# Mutating a minibinder against peptide deformylase

The target is peptide deformylase from Rhodobacterales.

Target sequence: MSRRRILCWPDPALRRKAAPVEEITAEIRDLAADLLDTMYAAPGRGLAATQIGAMHRVFVMDAEWKTGPANPVIMLNPEIVWSASERVLCDEGCLSLPGIVVAVERPAEVKLRWQTLCGGMREESYRGFAAVCVQHERDHLDGQLCIDLVGDEARAMIAPALRRLEASA

Starting binder: NKYGLSEEEKEKIDKNRKKLALEAYKYYKKKGDLELANIAIRLYKILKASKNPEKLKEKVNKELKKKKIDAEKVREIFLDMATV

Co-folded model of the target and the binder:
Amino acid sequence: MSRRRILCWPDPALRRKAAPVEEITAEIRDLAADLLDTMYAAPGRGLAATQIGAMHRVFVMDAEWKTGPANPVIMLNPEIVWSASERVLCDEGCLSLPGIVVAVERPAEVKLRWQTLCGGMREESYRGFAAVCVQHERDHLDGQLCIDLVGDEARAMIAPALRRLEASA
Amino acid sequence: NKYGLSEEEKEKIDKNRKKLALEAYKYYKKKGDLELANIAIRLYKILKASKNPEKLKEKVNKELKKKKIDAEKVREIFLDMATV
């Protein structure tokens, strides 16, 4: 396990679509371990493989470790199989967008299906911050960022911060 | 309105920020950062005291100025707790 460099805006890798995991190899197990190590050290509550330059459909999450015991989840090939019609508006920051927070509207509840490192399939419903996390991390695997989900006024308000990140790149 | 948000949307985001302040208090207590924990619980109490989003923003700004609470530390708290 090792800490990996988190790629930040405007790195083009953040816009690439990750490929499905077809076989759970030692490389995939090492990737998952590195994602967890990197997430906790950052610190974050989720981290997608694309954020460290690995183009596999893998993300990790631990939505409540900051206030309670660690409870990591490793998700391979995650799919949202159901979304509630009810929506919530929550502040979101991203490890790949340091210093930026946006108010993002999302389905309030989602059901996620994914493959575990043991090869089995799991399906679970998420609400609250965990629902925000899984949607945020799934979006990363499709090259999508939380700033893509906000309106023109919000985008204009964060534009100076985005330019500062670009200048520091 | 500060984000072009409806009255309903303002209420939703204000509830989220109250929750984040309480979670920040728990987090910083766990970390042993008593300065940020103290700021977080004071922020939570300010946010809890009002149910009117318009009055809430003004009350928060007034209390920050009055108590000379560092705005950068408040921003740090929300960044830490909003980051996925």

All structures and outcomes here come from computational prediction, not from experiment.

## I13L

Binder I13, in helix 1, lay against target strand residues L89, C90, D91 and A103. Leucine was predicted to improve binding, and this mutant became the parent. L13 kept all but the D91 contact, while binder N16 gained a hydrogen bond to the D91 backbone. Moving the side-chain branch outward may have let the helix settle better.

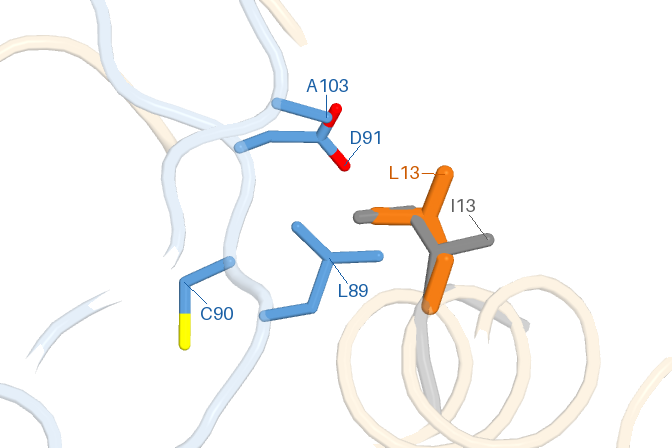
I13L beside target L89, C90, D91 and A103, with the old side chain gray, the new one orange and target residues blue. Each close-up shows one of several predicted models, with close polar atoms joined by dashes; the description keeps to bonds found in a majority of the models.

## L5Y + E9Q + K12Q + K57E

Binder L5 and E9 touched target L89, with E9 near the like-charged target E105. Binder K12 grazed target R87 and L89, and K57 made no lasting contact. The combination was expected to enhance affinity and was carried forward. Y5 stayed on L89, Q9 hydrogen-bonded to E105, and Q12 bonded to the L89 backbone. Trading repulsion for a hydrogen bond plausibly helped, although no mutation was isolated.

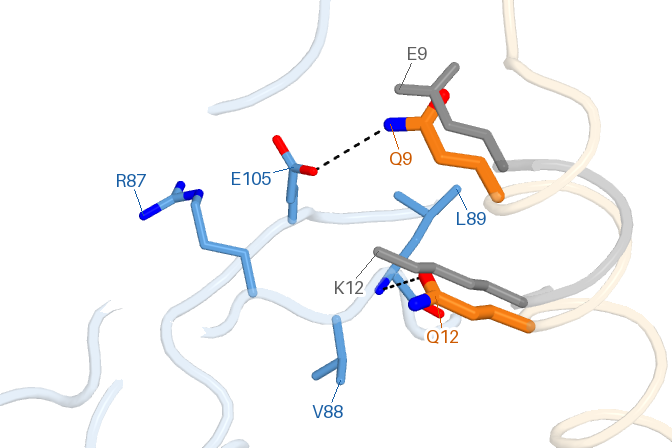
E9Q and K12Q with target R87, V88, L89 and E105.

## K10Y

Binder K10, in helix 1, had no persistent target contact. The tyrosine mutant ranked better and became the parent. Y10 had none either, but binder Q12 gained a hydrogen bond to the target R87 backbone, suggesting an indirect effect.

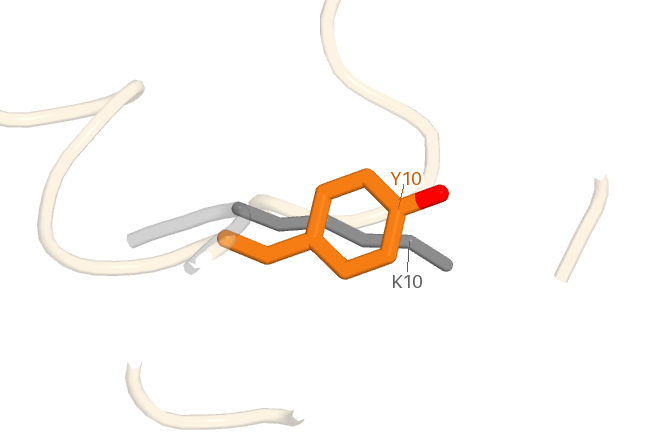
K10Y, with no target residue near enough to draw.

## E23L + F78I + A82G + V84L

Binder E23 touched target T67, and F78 brushed V101. Binder A82 rested on target D91 and V101, and V84 on F129, C133 and H136. Together, the mutations were predicted to impair binding. L84 added target E92, but G82 kept only its backbone bond to G93, and binder N16 and K30 each lost a hydrogen bond. Removing alanine's methyl group may have loosened the fit.

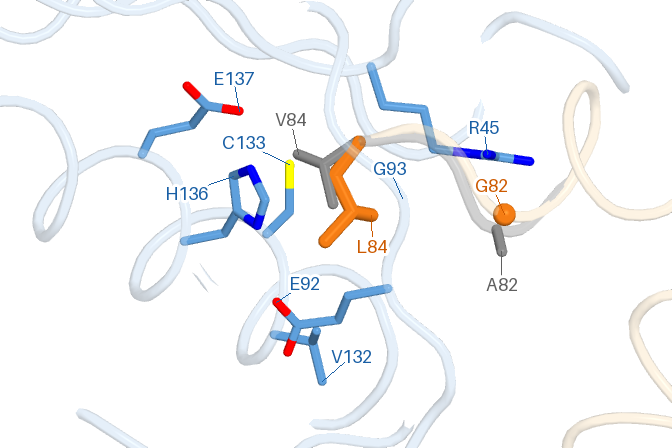
V84L and A82G with target R45, E92, G93, C133 and H136.

## Y5L + Q9E + Y10K + Q12K

These mutations restored starting residues. Binder Y5 touched target L89, Q9 bonded to E105, Q12 bonded to the R87 and L89 backbones, and Y10 made no contact. The reversion was computed to be unfavorable. E9 again faced the acidic E105, and K12 bonded only to R87, supporting the inference that neutral amides suited this strand.

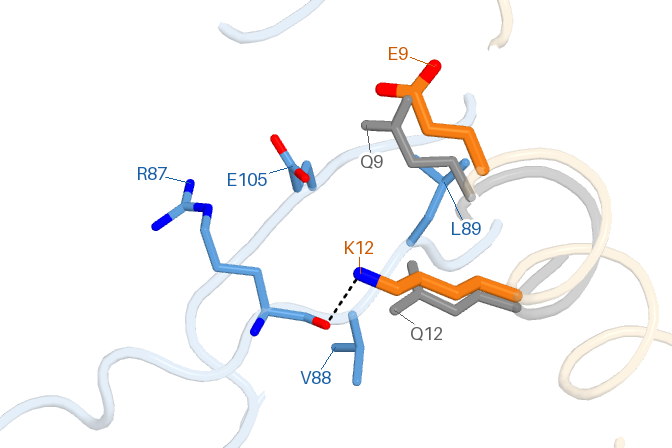
Q9E and Q12K with target R87, V88, L89 and E105.

## N16H

Binder N16 touched target C90 and hydrogen-bonded to the D91 backbone. Histidine left predicted binding essentially unchanged and was not adopted. It preserved both interactions and added packing against D91, so the two side chains apparently served equally well.

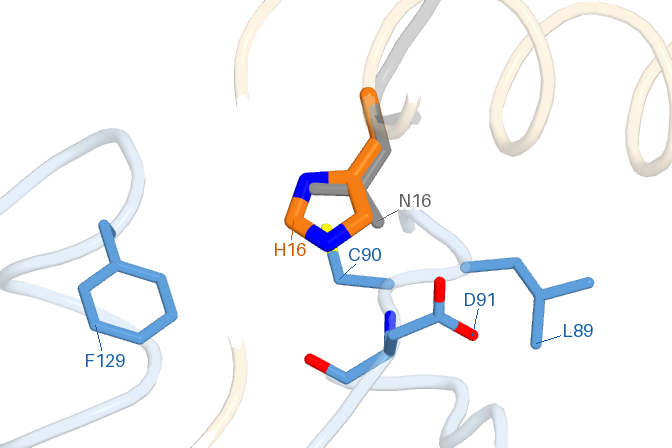
N16H with target L89, C90, D91 and F129.

## R17S + E23Y + A82N + T83Y

Binder R17 formed a salt bridge with target D91, E23 touched T67, and A82 met D91 and V101. Binder T83 lay along target G93, C94 and L95 and bonded to R45 through its backbone. This mutant was predicted to bind far worse. S17 lost the salt bridge, N82 left D91, and Y83 exchanged the R45 bond for one to the G99 backbone. Lost charge pairing and added bulk could both have contributed.

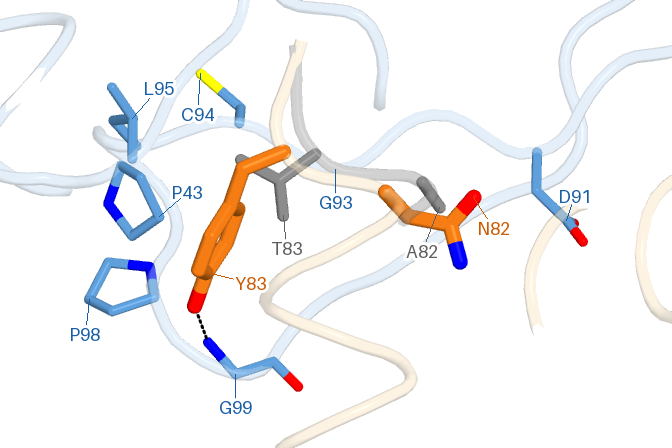
T83Y and A82N with target D91, G93, C94, L95 and G99.

## A82H

Binder A82, in helix 4, fitted against target D91 and V101. Histidine was expected to reduce affinity. It gained a hydrogen bond to D91, but binder Q9 and Q12 lost theirs to target E105 and R87. The larger ring probably nudged the binder, costing more than its new bond repaid.

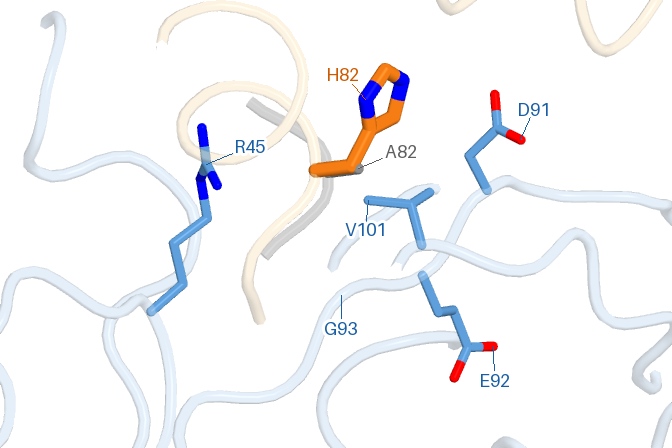
A82H with target D91, E92, G93 and V101.

## Y3W + N16P + K26L + A82G

Binder Y3 touched target A154 and M157, N16 bonded to D91, K26 skimmed T67, and A82 met D91 and V101. The mutant ranked far worse. W3 retained only A154, P16 lost the hydrogen bond, and G82 again shed its side-chain contacts. Proline, lacking a backbone NH, may also have distorted helix 1.

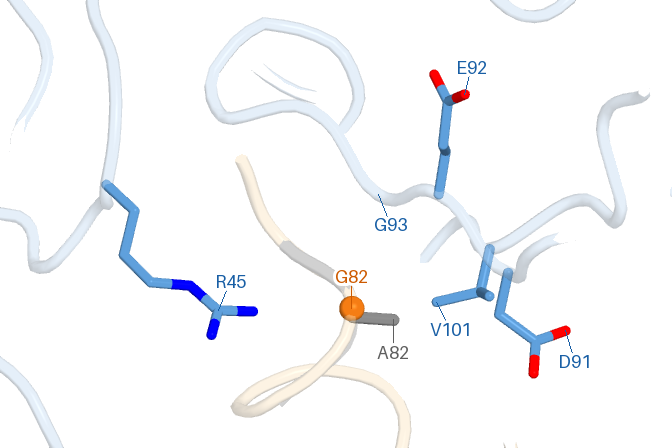
A82G with target D91, E92, G93 and V101.

## Y3T + Y5K + L13D + T83K

Binder Y3 touched target A154 and M157, Y5 and L13 shared L89, and T83 lay along G93 to L95. These changes were computed to be strongly unfavorable. The binder shifted, positions 3, 5 and 13 disengaged, and K83 approached the like-charged target K66. Replacing nonpolar surfaces with polar or charged groups likely undermined the original fit.

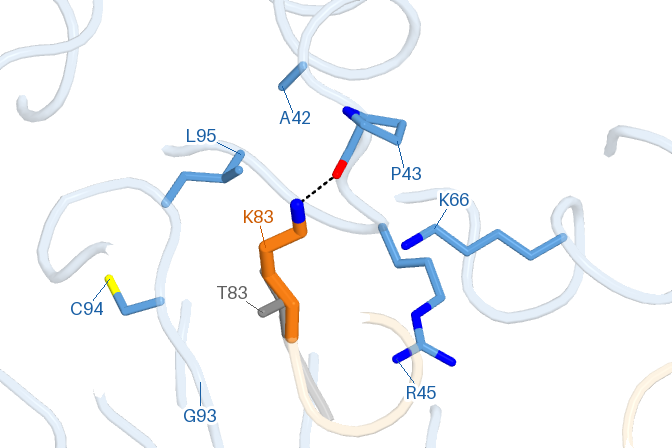
T83K with target P43, R45, K66 and L95.

## E7S + D14Q + N16H + A24G

Of these helix 1 residues, only binder N16 engaged the target, at C90 and D91. The set was predicted to improve binding and became the parent. H16 now also reached target F129, and binder E23 formed a salt bridge with target R45, although binder T83 lost its R45 bond. Since N16H alone had been neutral, the three noncontacting mutations probably mattered, perhaps by adjusting the helix.

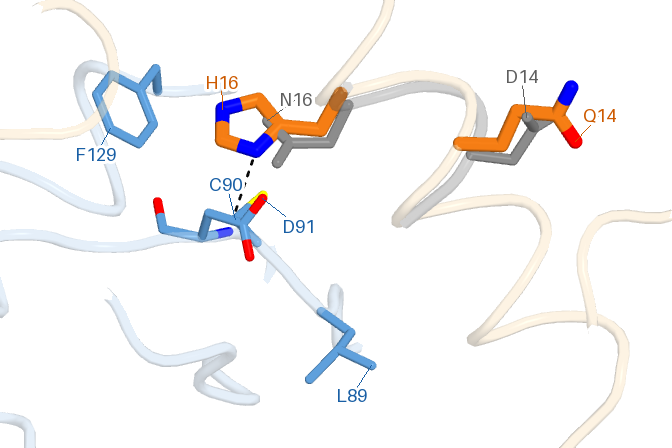
N16H and D14Q with target L89, C90, D91 and F129.

## Y3T + Q12R + L13N + L79M

Binder Y3 touched target E153 and A154, and Q12 bonded to the R87 and L89 backbones. Binder L13 covered target L89, C90 and A103, and L79 met G99 and V101. The mutations were expected to reduce affinity sharply. T3 scarcely reached the target, and R12 kept only the R87 bond. N13 made hydrogen bonds to L89 and D91 but left C90 and A103, suggesting that polar contacts substituted poorly for nonpolar packing.

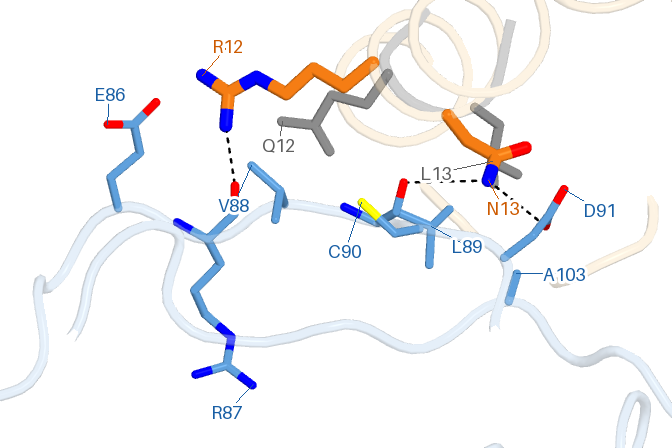
L13N and Q12R with target R87, L89, C90, D91 and A103.

## Y5I

Binder Y5, in the N-terminal loop, leaned on target L89. With isoleucine, the design was predicted to bind worse. I5 still touched L89, but binder Q9 no longer did, and binder Y3 left target E153 and A154. The aromatic ring may have positioned its neighbors.

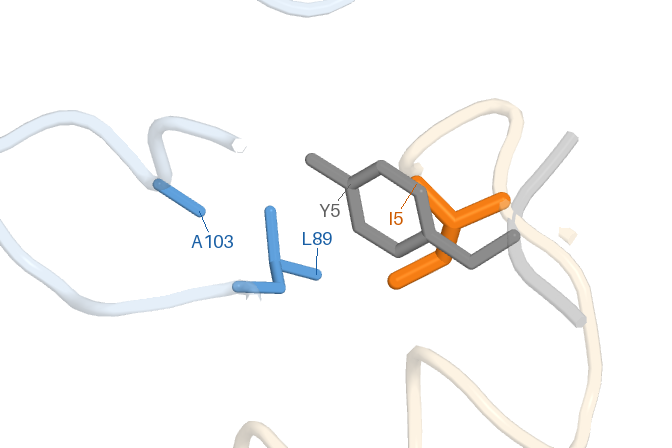
Y5I with target L89 and A103.

## M81R

Binder M81, in helix 4, bonded to target R45 through its backbone. Arginine was predicted to impair binding. The bond survived, but the new positive charge sat near target R45 and K66. Repulsion probably outweighed a new salt bridge between binder D80 and target K66.

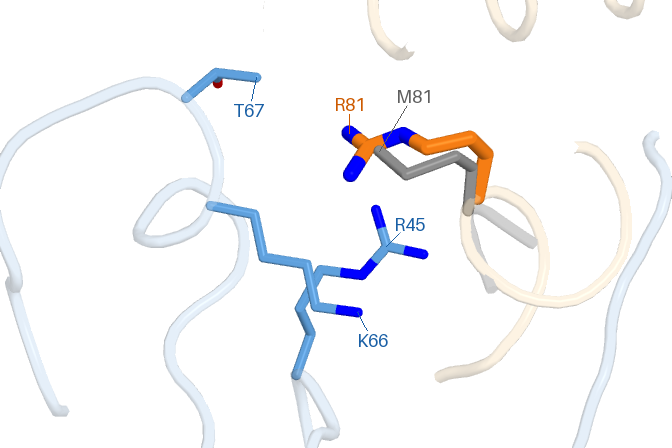
M81R with target R45, K66 and T67.

## Q9E + R17Y + Y27K + V84I

Binder Q9 bonded to target E105, R17 paired with D91, and Y27 touched K66. The backbone of binder V84 bonded to target R45, G46 and G93. This combination ranked far worse. E9 faced an acid again, Y17 offered a hydrogen bond in place of the salt bridge, and K27 lay against another lysine. Of the three backbone bonds, I84 kept only G93. Any of these changes could have contributed.

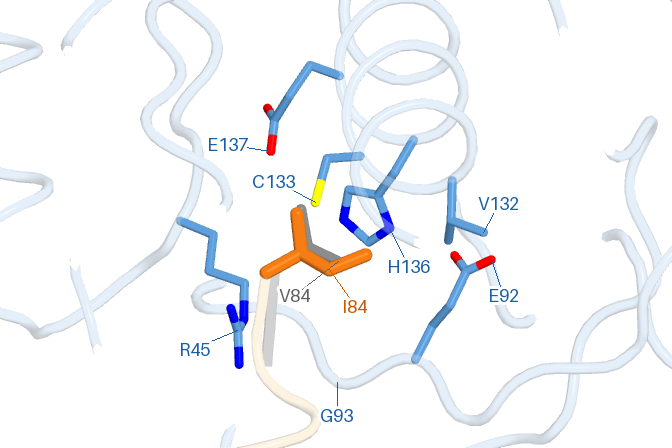
V84I with target R45, E92, G93, C133 and H136.

## Y3H + L20H + L79N + V84N

Binder Y3 touched target E153 and A154, L20 grazed R45 and D91, and L79 met G99 and V101. Binder V84 nestled against target F129, C133 and H136. The mutant was computed to be unfavorable. H3 moved to M157 and N79 kept its contacts. N84 left F129, which H20 now touched, and binder H16 and R75 lost hydrogen bonds. Polar groups may have suited the nonpolar sites poorly.

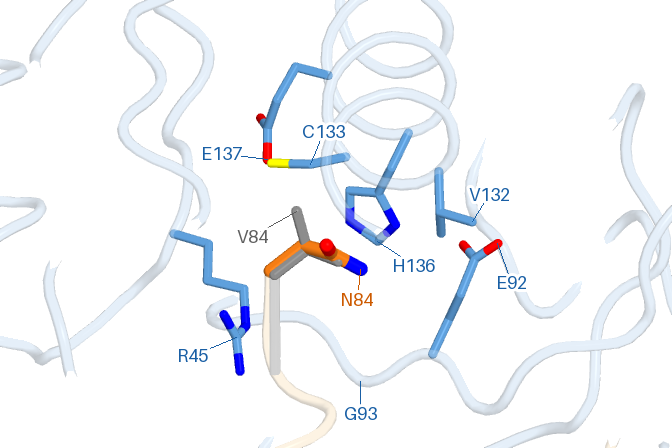
V84N with target R45, G93, C133 and H136.

## The final design

The best design was the E7S + D14Q + N16H + A24G mutant, which also carried L5Y, E9Q, K10Y, K12Q, I13L and K57E. It was predicted to bind far better than the starting design, with a confidently modelled interface.

Final binder: NKYGYSSEQYEQLQKHRKKLALEGYKYYKKKGDLELANIAIRLYKILKASKNPEKLEEKVNKELKKKKIDAEKVREIFLDMATV

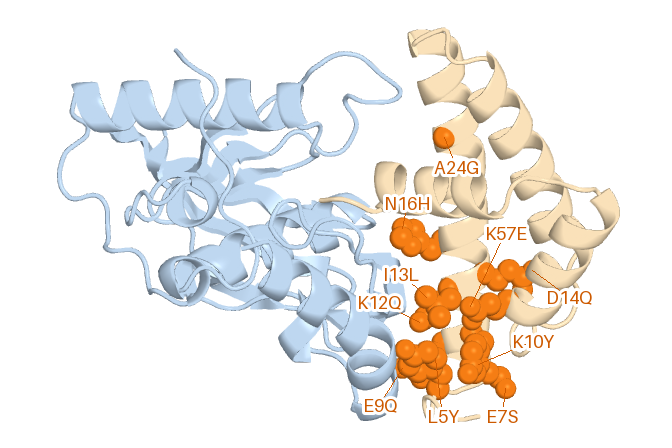
The final complex, with the target pale blue, the binder pale orange and side chains that differ from the start as orange spheres.

## What this target wants

Along the target strand around L89, the predictions favor tyrosine at binder position 5 and leucine at 13. Combined mutants also point to neutral glutamines at 9 and 12 for hydrogen bonding, and arginine at 17 opposite target D91. Either asparagine or histidine serves at 16.

At the binder's C-terminus, the predictions favor keeping the backbone bonds to target R45, G46 and G93, with a small alanine at 82. Threonine at 83 and valine at 84, against target F129, C133 and H136, also appear preferable, though both were changed only in combinations.

The predictions disfavor positive charge at binder 81 and a bulky ring at 82. Less directly, they argue against an acid facing target E105, polar residues at binder 13, glycine at 82 and proline within helix 1.